# Fitting an antibody to a basic patch on a cytochrome c domain

Lysine and arginine pose a double problem for a binder: their charged tips need polar partners, while their hydrocarbon stems offer nonpolar surface. Both were plentiful at this site on a cytochrome c domain-containing protein from a Nitrospirota bacterium. All structures and binding effects described here were computed, not measured.

Target: MKKLMFGLVLMLCFSFTASADDVKNGEAIFHKKCKACHRLTDGTKVGPGLLGVTKRRSMEWLHRWLQNPKGMIKSGDPIAVALKKKYKKTMRKLKEMQTEQNRKDIIAFLKQNDSAL

Starting antibody Fv: VH: DVQLQESGPSLVKPSQTLSLTCSVTGDSITRDGWSWIRKFPGNRLEYMGYVDSTGYIDYNPSLKSRISITRDTSKNQYYLDLNSVTTEDTATYYCANFLPDYWGQGTLVTVSA VL: DIVLTQSPATLSVTPGNSVSLSCRASQSVDEILHWYQQKSHESPRLLIKAADTLESGIPSRFSGSGSGTDFTLSINSVETEDFGMYFCQQADDDVETFGGGTKLEIK

Folding the sequences together gives this model.
Amino acid sequence: MKKLMFGLVLMLCFSFTASADDVKNGEAIFHKKCKACHRLTDGTKVGPGLLGVTKRRSMEWLHRWLQNPKGMIKSGDPIAVALKKKYKKTMRKLKEMQTEQNRKDIIAFLKQNDSAL
Amino acid sequence: DVQLQESGPSLVKPSQTLSLTCSVTGDSITRDGWSWIRKFPGNRLEYMGYVDSTGYIDYNPSLKSRISITRDTSKNQYYLDLNSVTTEDTATYYCANFLPDYWGQGTLVTVSA
Amino acid sequence: DIVLTQSPATLSVTPGNSVSLSCRASQSVDEILHWYQQKSHESPRLLIKAADTLESGIPSRFSGSGSGTDFTLSINSVETEDFGMYFCQQADDDVETFGGGTKLEIK
């Protein structure tokens, strides 16, 4: 009885640590693919400034938006439709954003940008 | 109202380092990205490099071996160093934000013996 | 590097007439192309961003169009203050490049 409980406690102490999202990869993607249209501050460029975006939008919304902006507009998502109306442009569907880890990485970078306030 | 002003020498000898300062007023340099752009005789513009609001730096690969861009947020300034200049580096040098939509007045730098 | 070819190199126009300036990219830049004006003894000024978006404070006689490789800056009813150099710039690639410019001069 004590031996089995001790073995179980040892197995429960083996916690998996998830790999941290790679902020440096997110930063690289931003500068390669996003900087042309977005400031990391609140100022408009071609599209909106991204300061505070991780506080304004849910993680699920950001994943869907990064993956397929046109699809979200077409589906009638209220935020996506309002963005299209205000900026008159559709954000490009990027090859880099089709990988879940790349989306996690850019969101981590944007969270870091939002925490520097 | 953001304003940018270049300062530094107007004449540099070949093989020396060209060093320029951009002074930014009207906003903090931490709120935008900042570029160096030069215009050669004959009106050719060349993007040289960029430092963003977080301090991330990107250089034109053609210059990467001899360019350095740095910033000092306490002075609200950013800097260009271009090593080992030749007469081909004679140009008007502009500091600018990124897109860019604010430009400095430009400073002519002549490289000559 | 992406080469931007601007044409014509020089365009003479009588004030009141309309003109179109061309910028052609050596490969697609999608819509990430900007237009600048530079008058004598002045710094460049952004006119149009992302092919067709008029910058705040720029007169509505300026407009832009195009995507991919072929882009146009149009000026309806040219005014005397419009003469100078016009440059296109692509920012889709990591190495941002400029066109060689078009000189707009008053005939």

Binder residues are marked HC (heavy chain) or LC (light chain), and unmarked residues belong to the target. Numbering is sequential along each chain. Each variant was made from, and compared with, the incumbent, the best design up to that point.

## HC G33E

HC Gly33, in CDR-H1, had no steady contact with the target. As a result of G33E, predicted affinity increased greatly, and the variant became the incumbent. The glutamate formed a salt bridge with Lys45, while HC Asp101 lost its bridge to Arg39. The gain probably came from placing a carboxylate within reach of the lysine.

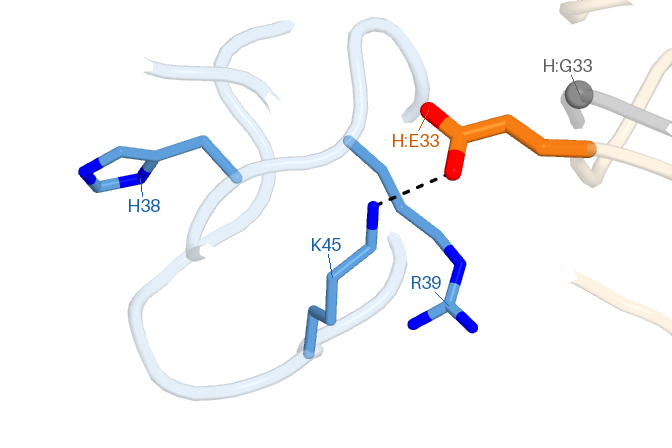
HC G33E near His38, Arg39 and Lys45, with the old side chain in gray, the new one in orange and target residues in blue. Throughout, dashed lines are the polar contacts of just the one model drawn; the description keeps to bonds found in a majority of the models.

## HC R31Y

HC Arg31, in CDR-H1, made a backbone hydrogen bond to Thr41 and a salt bridge with Asp42. Once R31Y was made, the modelled grip was far looser than the incumbent's. The variant could not be placed reliably on the target, so its contacts were uncertain. Losing the positive partner for Asp42 was a plausible cause.

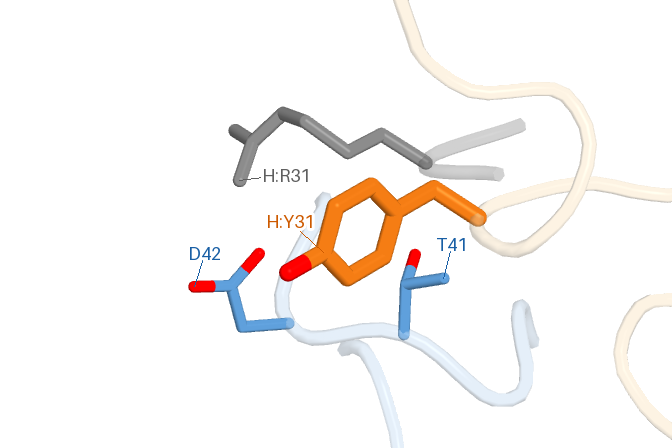
HC R31Y with Thr41 and Asp42.

## LC T53L

LC Thr53, in CDR-L2, only grazed Lys89. There was reason to expect that T53L made binding stronger, and it was carried forward. Leucine packed against Lys89, probably covering its hydrocarbon stem. Elsewhere, HC Asp32 packed against Arg39 and HC Asp101 regained its bridge to that arginine, while LC Asp94 lost contact with Lys32.

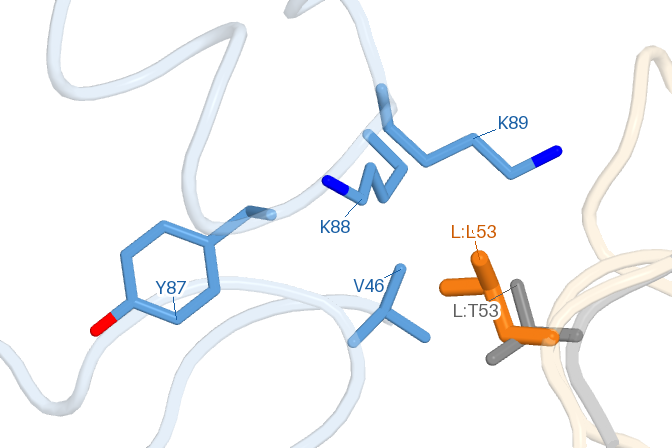
LC T53L with Val46, Tyr87, Lys88 and Lys89.

## LC L53Y

The incumbent's LC Leu53 lay against Lys89. With L53Y, predicted affinity fell sharply. Tyrosine merely brushed Tyr87 and Lys89, and a new salt bridge between LC Asp94 and Lys32 did not compensate. The rigid ring apparently could not settle where the branched side chain had.

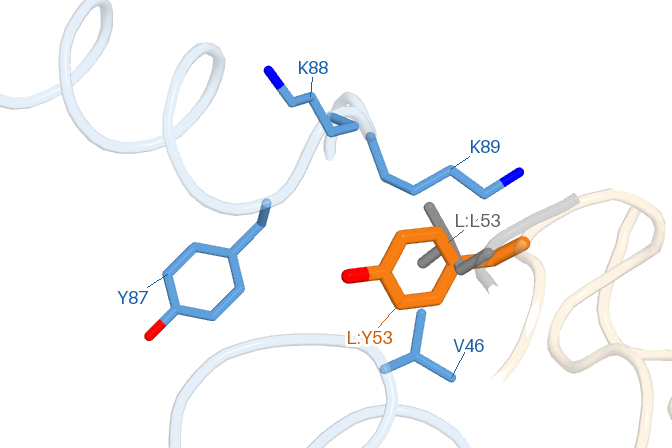
LC L53Y with Val46, Tyr87, Lys88 and Lys89.

## LC L53F

L53F replaced the same leucine on Lys89 with a ring lacking the hydroxyl. The binder was predicted to hold the target more loosely than the incumbent did. Phenylalanine made only faint contact with Tyr87, and the bridge from HC Asp101 to Arg39 disappeared. Neither aromatic residue preserved the packing on Lys89, suggesting that shape mattered beyond hydrophobicity. Leucine stayed.

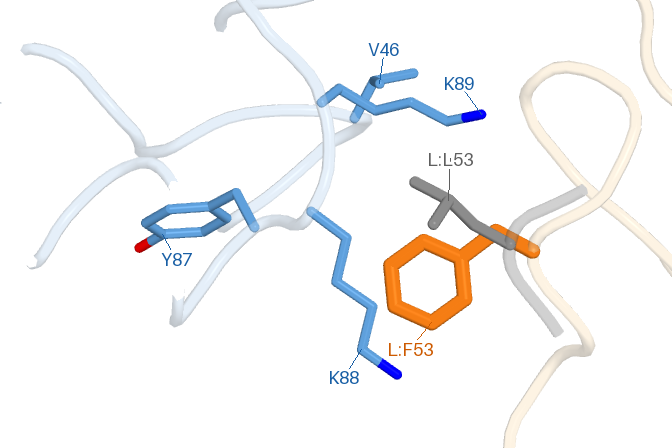
LC L53F with Val46, Tyr87, Lys88 and Lys89.

## HC L99N

HC Leu99, in CDR-H3, rested against Lys45. L99N was expected to weaken binding and was not kept. Asparagine still packed there, so the contacts alone did not explain the loss. A polar amide may have been a poorer cover for the lysine's stem.

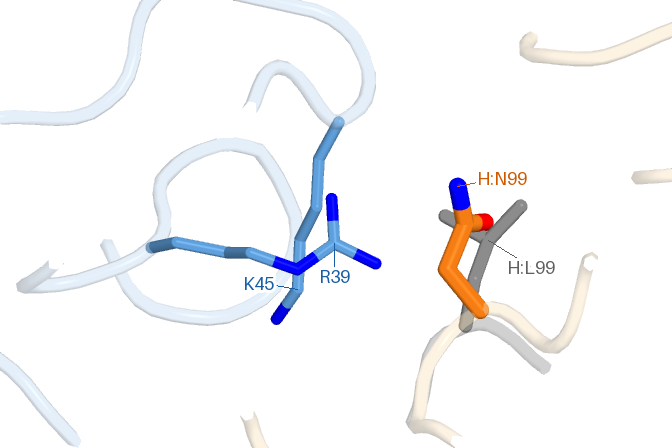
HC L99N with Arg39 and Lys45.

## LC D92E

LC Asp92, in CDR-L3, formed a salt bridge with Arg92. After D92E, predicted affinity held roughly steady, and the incumbent remained. Glutamate kept the bridge, although HC Phe98 lost its packing on Lys35. The flexible arginine seemed to accept a carboxylate at either length.

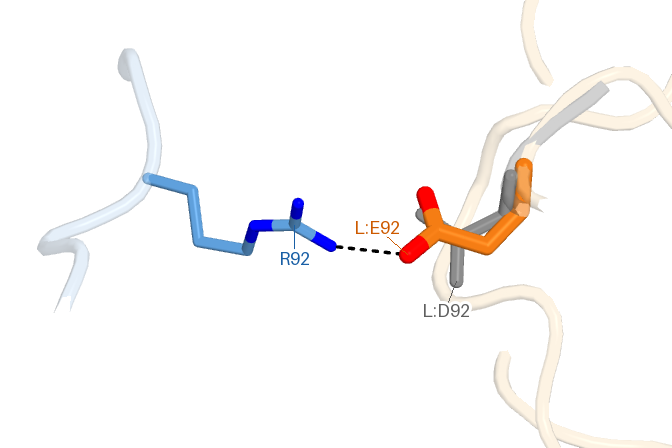
LC D92E with Arg92.

## LC I32A

LC Ile32, in CDR-L1, lightly touched Ala36 and Cys37. Once I32A was made, the modelled grip loosened, so isoleucine stayed. Alanine had no steady target contact. The lost contacts seemed too faint to explain this fully, and isoleucine may also have supported the neighbouring loops.

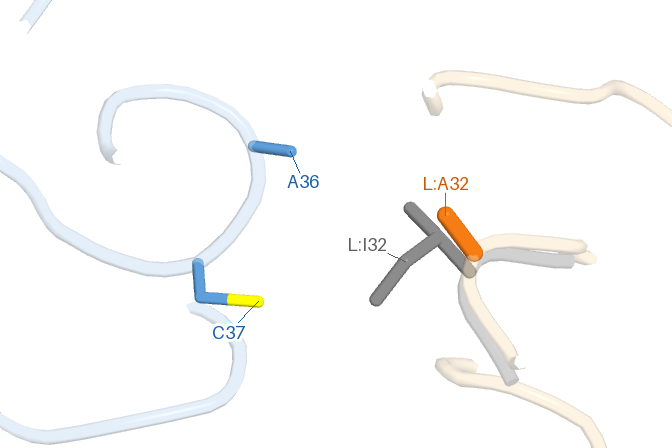
LC I32A with Ala36 and Cys37.

## HC D101G

HC Asp101, in CDR-H3, was paired with Arg39. There was reason to expect that D101G left binding about as strong as before, and the incumbent stood. Glycine made no steady contact, so the bridge appeared dispensable, perhaps because HC Asp32 also paired with Arg39.

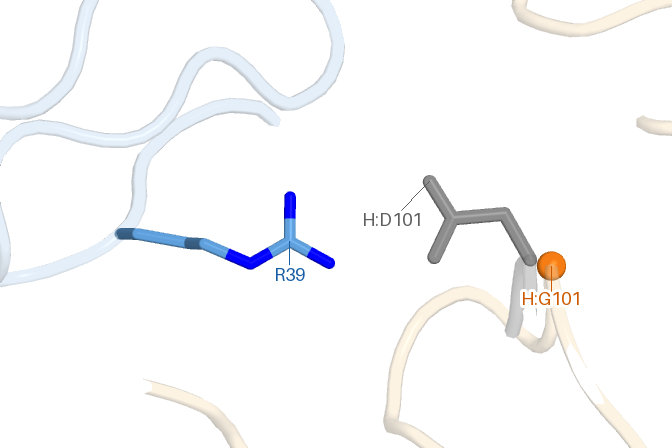
HC D101G with Arg39.

## HC T30G

HC Thr30, in CDR-H1, made only glancing contact with Thr41. T30G left predicted affinity essentially unchanged and was not adopted. Glycine grazed Thr41 too, suggesting that the threonine side chain contributed little.

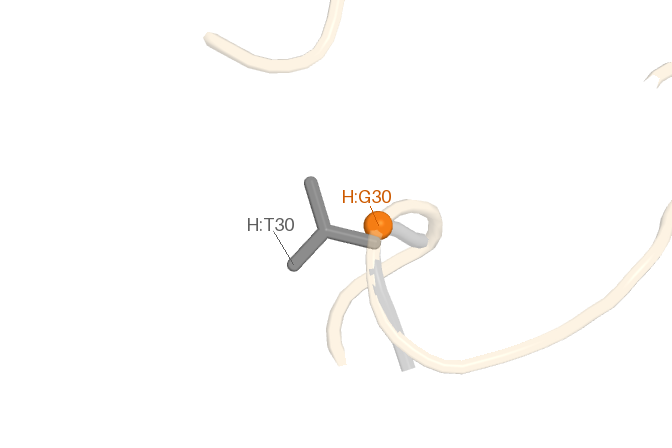
HC T30G, with no target residue close enough to be drawn.

## LC K49R

The framework residue LC Lys49 packed against Lys45 and hydrogen-bonded to its backbone. With K49R in place, the binder was predicted to grip less tightly than the incumbent. Arginine kept the hydrogen bond but not the packing, and HC Asp101 lost its apparently dispensable bridge to Arg39. The broader guanidinium group may have fitted less well despite carrying the same charge.

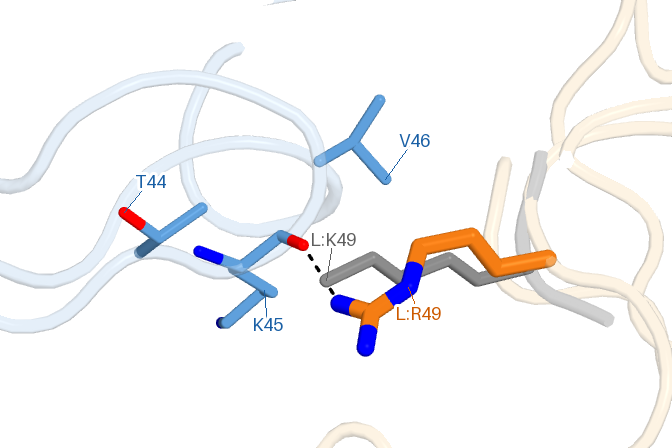
LC K49R with Thr44, Lys45 and Val46.

## HC F98G

In the incumbent, HC Phe98 of CDR-H3 packed against Lys35 and made a backbone hydrogen bond to Arg39. F98G was expected to strengthen binding, and this variant became the incumbent. Glycine only skimmed Arg39 and Lys45, but HC Glu33 gained a salt bridge with Lys35, and HC Tyr50 packed against His31. Removing the ring probably made room for these neighbours to engage the target.

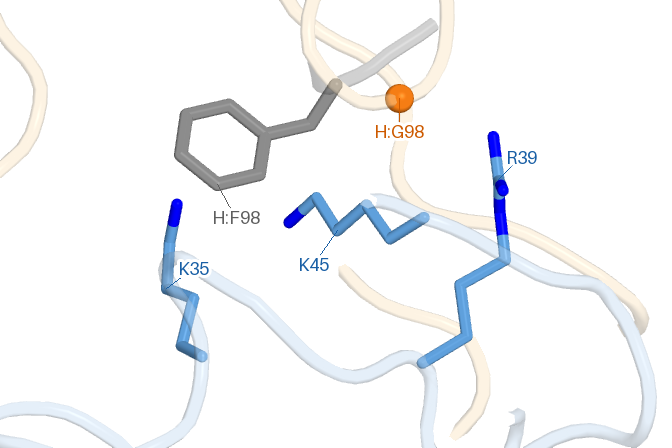
HC F98G with Lys35, Arg39 and Lys45.

## HC Y56Q

HC Tyr56, in CDR-H2, lay across Glu27 and His31 on a target helix. As a result of Y56Q, predicted affinity decreased. Glutamine packed against His31 but not Glu27, and added packing between HC Arg31 and Thr41 did not make up the difference. The narrower side chain probably covered the helix less well.

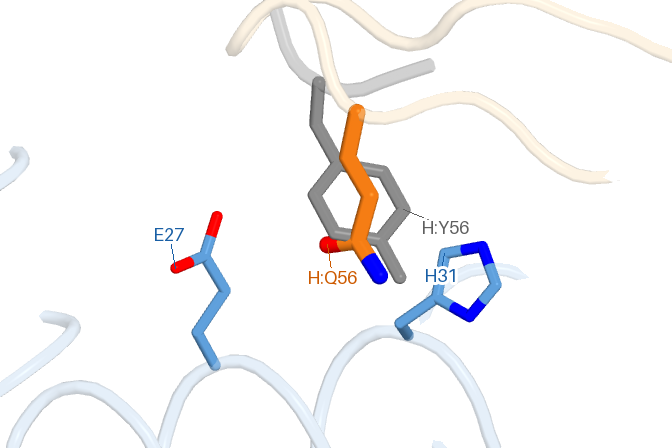
HC Y56Q with Glu27 and His31.

## HC Y56T

Y56T put a short hydroxyl-bearing side chain in place of the same tyrosine on Glu27 and His31. The modelled grip was looser than the incumbent's. Threonine hydrogen-bonded to Glu27 and packed against His31, while HC Tyr50 lost its packing on that histidine. Both substitutions suggested that the ring's broad face was worth more than a smaller polar group, and tyrosine stayed.

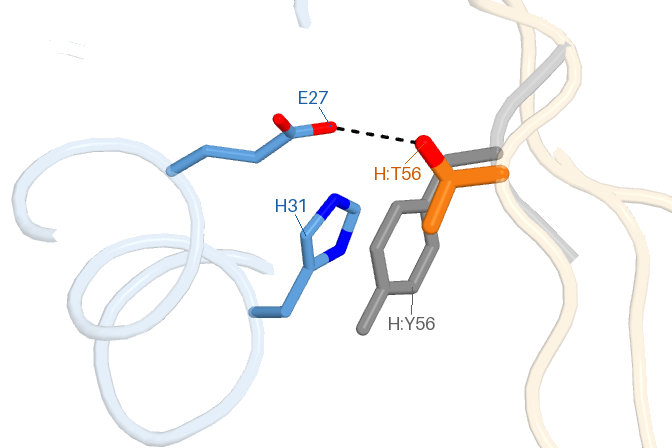
HC Y56T with Glu27 and His31.

## HC T30I

T30I placed a larger, nonpolar side chain where HC Thr30 brushed Thr41. Binding was expected to be neither stronger nor weaker, and the incumbent remained. Isoleucine made the same marginal contact as threonine and glycine, so this position probably lay too far out to matter.

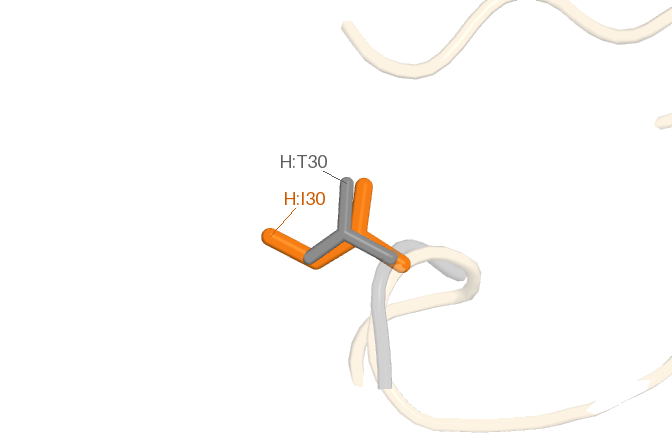
HC T30I, with no target residue near enough to be drawn.

## HC D52I

HC Asp52, in CDR-H2, hydrogen-bonded to His31. With D52I, predicted affinity dropped steeply. Isoleucine found no steady contact, and HC Arg31 lost its hydrogen bond to Thr41 and its bridge to Asp42, packing against Thr41 instead. HC Thr54 gained a hydrogen bond to Glu27 and packing on Phe109. These changes suggested that the heavy chain shifted once its polar link to His31 was gone.

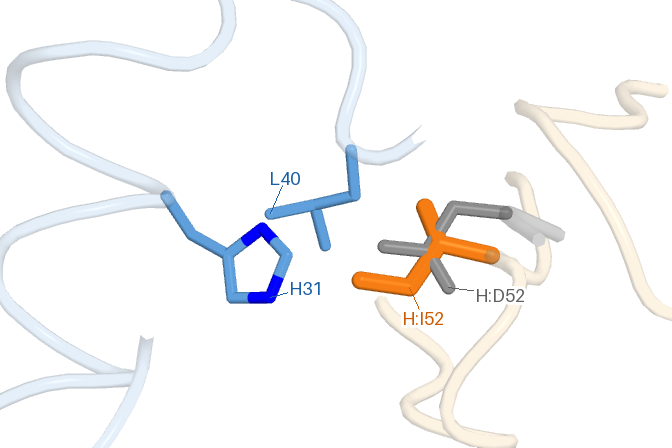
HC D52I with His31 and Leu40.

## What the target wants from a binder

The best design carried HC G33E, LC T53L and HC F98G. It was predicted to bind far better than the starting antibody, and its interface was modelled with confidence.

Final design: VH: DVQLQESGPSLVKPSQTLSLTCSVTGDSITRDEWSWIRKFPGNRLEYMGYVDSTGYIDYNPSLKSRISITRDTSKNQYYLDLNSVTTEDTATYYCANGLPDYWGQGTLVTVSA VL: DIVLTQSPATLSVTPGNSVSLSCRASQSVDEILHWYQQKSHESPRLLIKAADLLESGIPSRFSGSGSGTDFTLSINSVETEDFGMYFCQQADDDVETFGGGTKLEIK

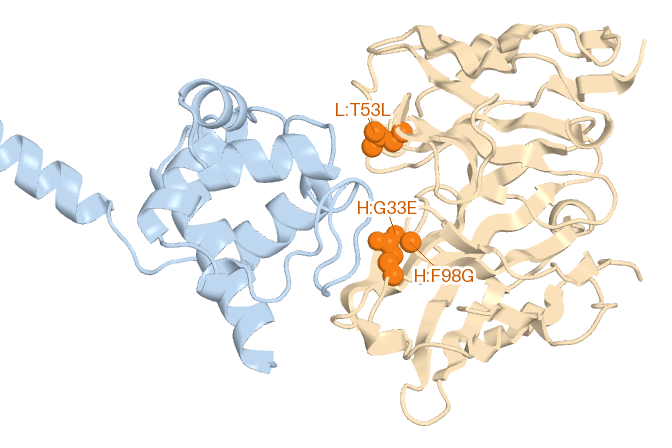
The final complex, with the target in pale blue, the binder in pale orange and side chains that differ from the start as orange spheres.

The predictions favored carboxylates facing the basic residues. HC Glu33, which brought the largest gain, ultimately paired with both Lys35 and Lys45. HC Asp32 met Arg39, LC Glu96 met Lys35, LC Glu31 and LC Asp52 met Lys89, and LC Asp30 met Arg92, although none of these five was varied. Either acid served at LC position 92.

Around these charges, the models preferred nonpolar cover from LC Leu53 on Lys89, HC Leu99 on Lys45 and HC Tyr56 on Glu27 and His31. They also favored isoleucine at LC position 32, lysine at LC position 49 and the space left by glycine at HC position 98. HC Arg31, paired with Asp42, and HC Asp52, bonded to His31, appeared especially important, whereas HC positions 30 and 101 tolerated the changes tried.

The predictions argued against aromatic rings at LC position 53, smaller polar residues at HC positions 56 and 99, and above all trading the charges at HC positions 31 and 52 for bulky uncharged side chains.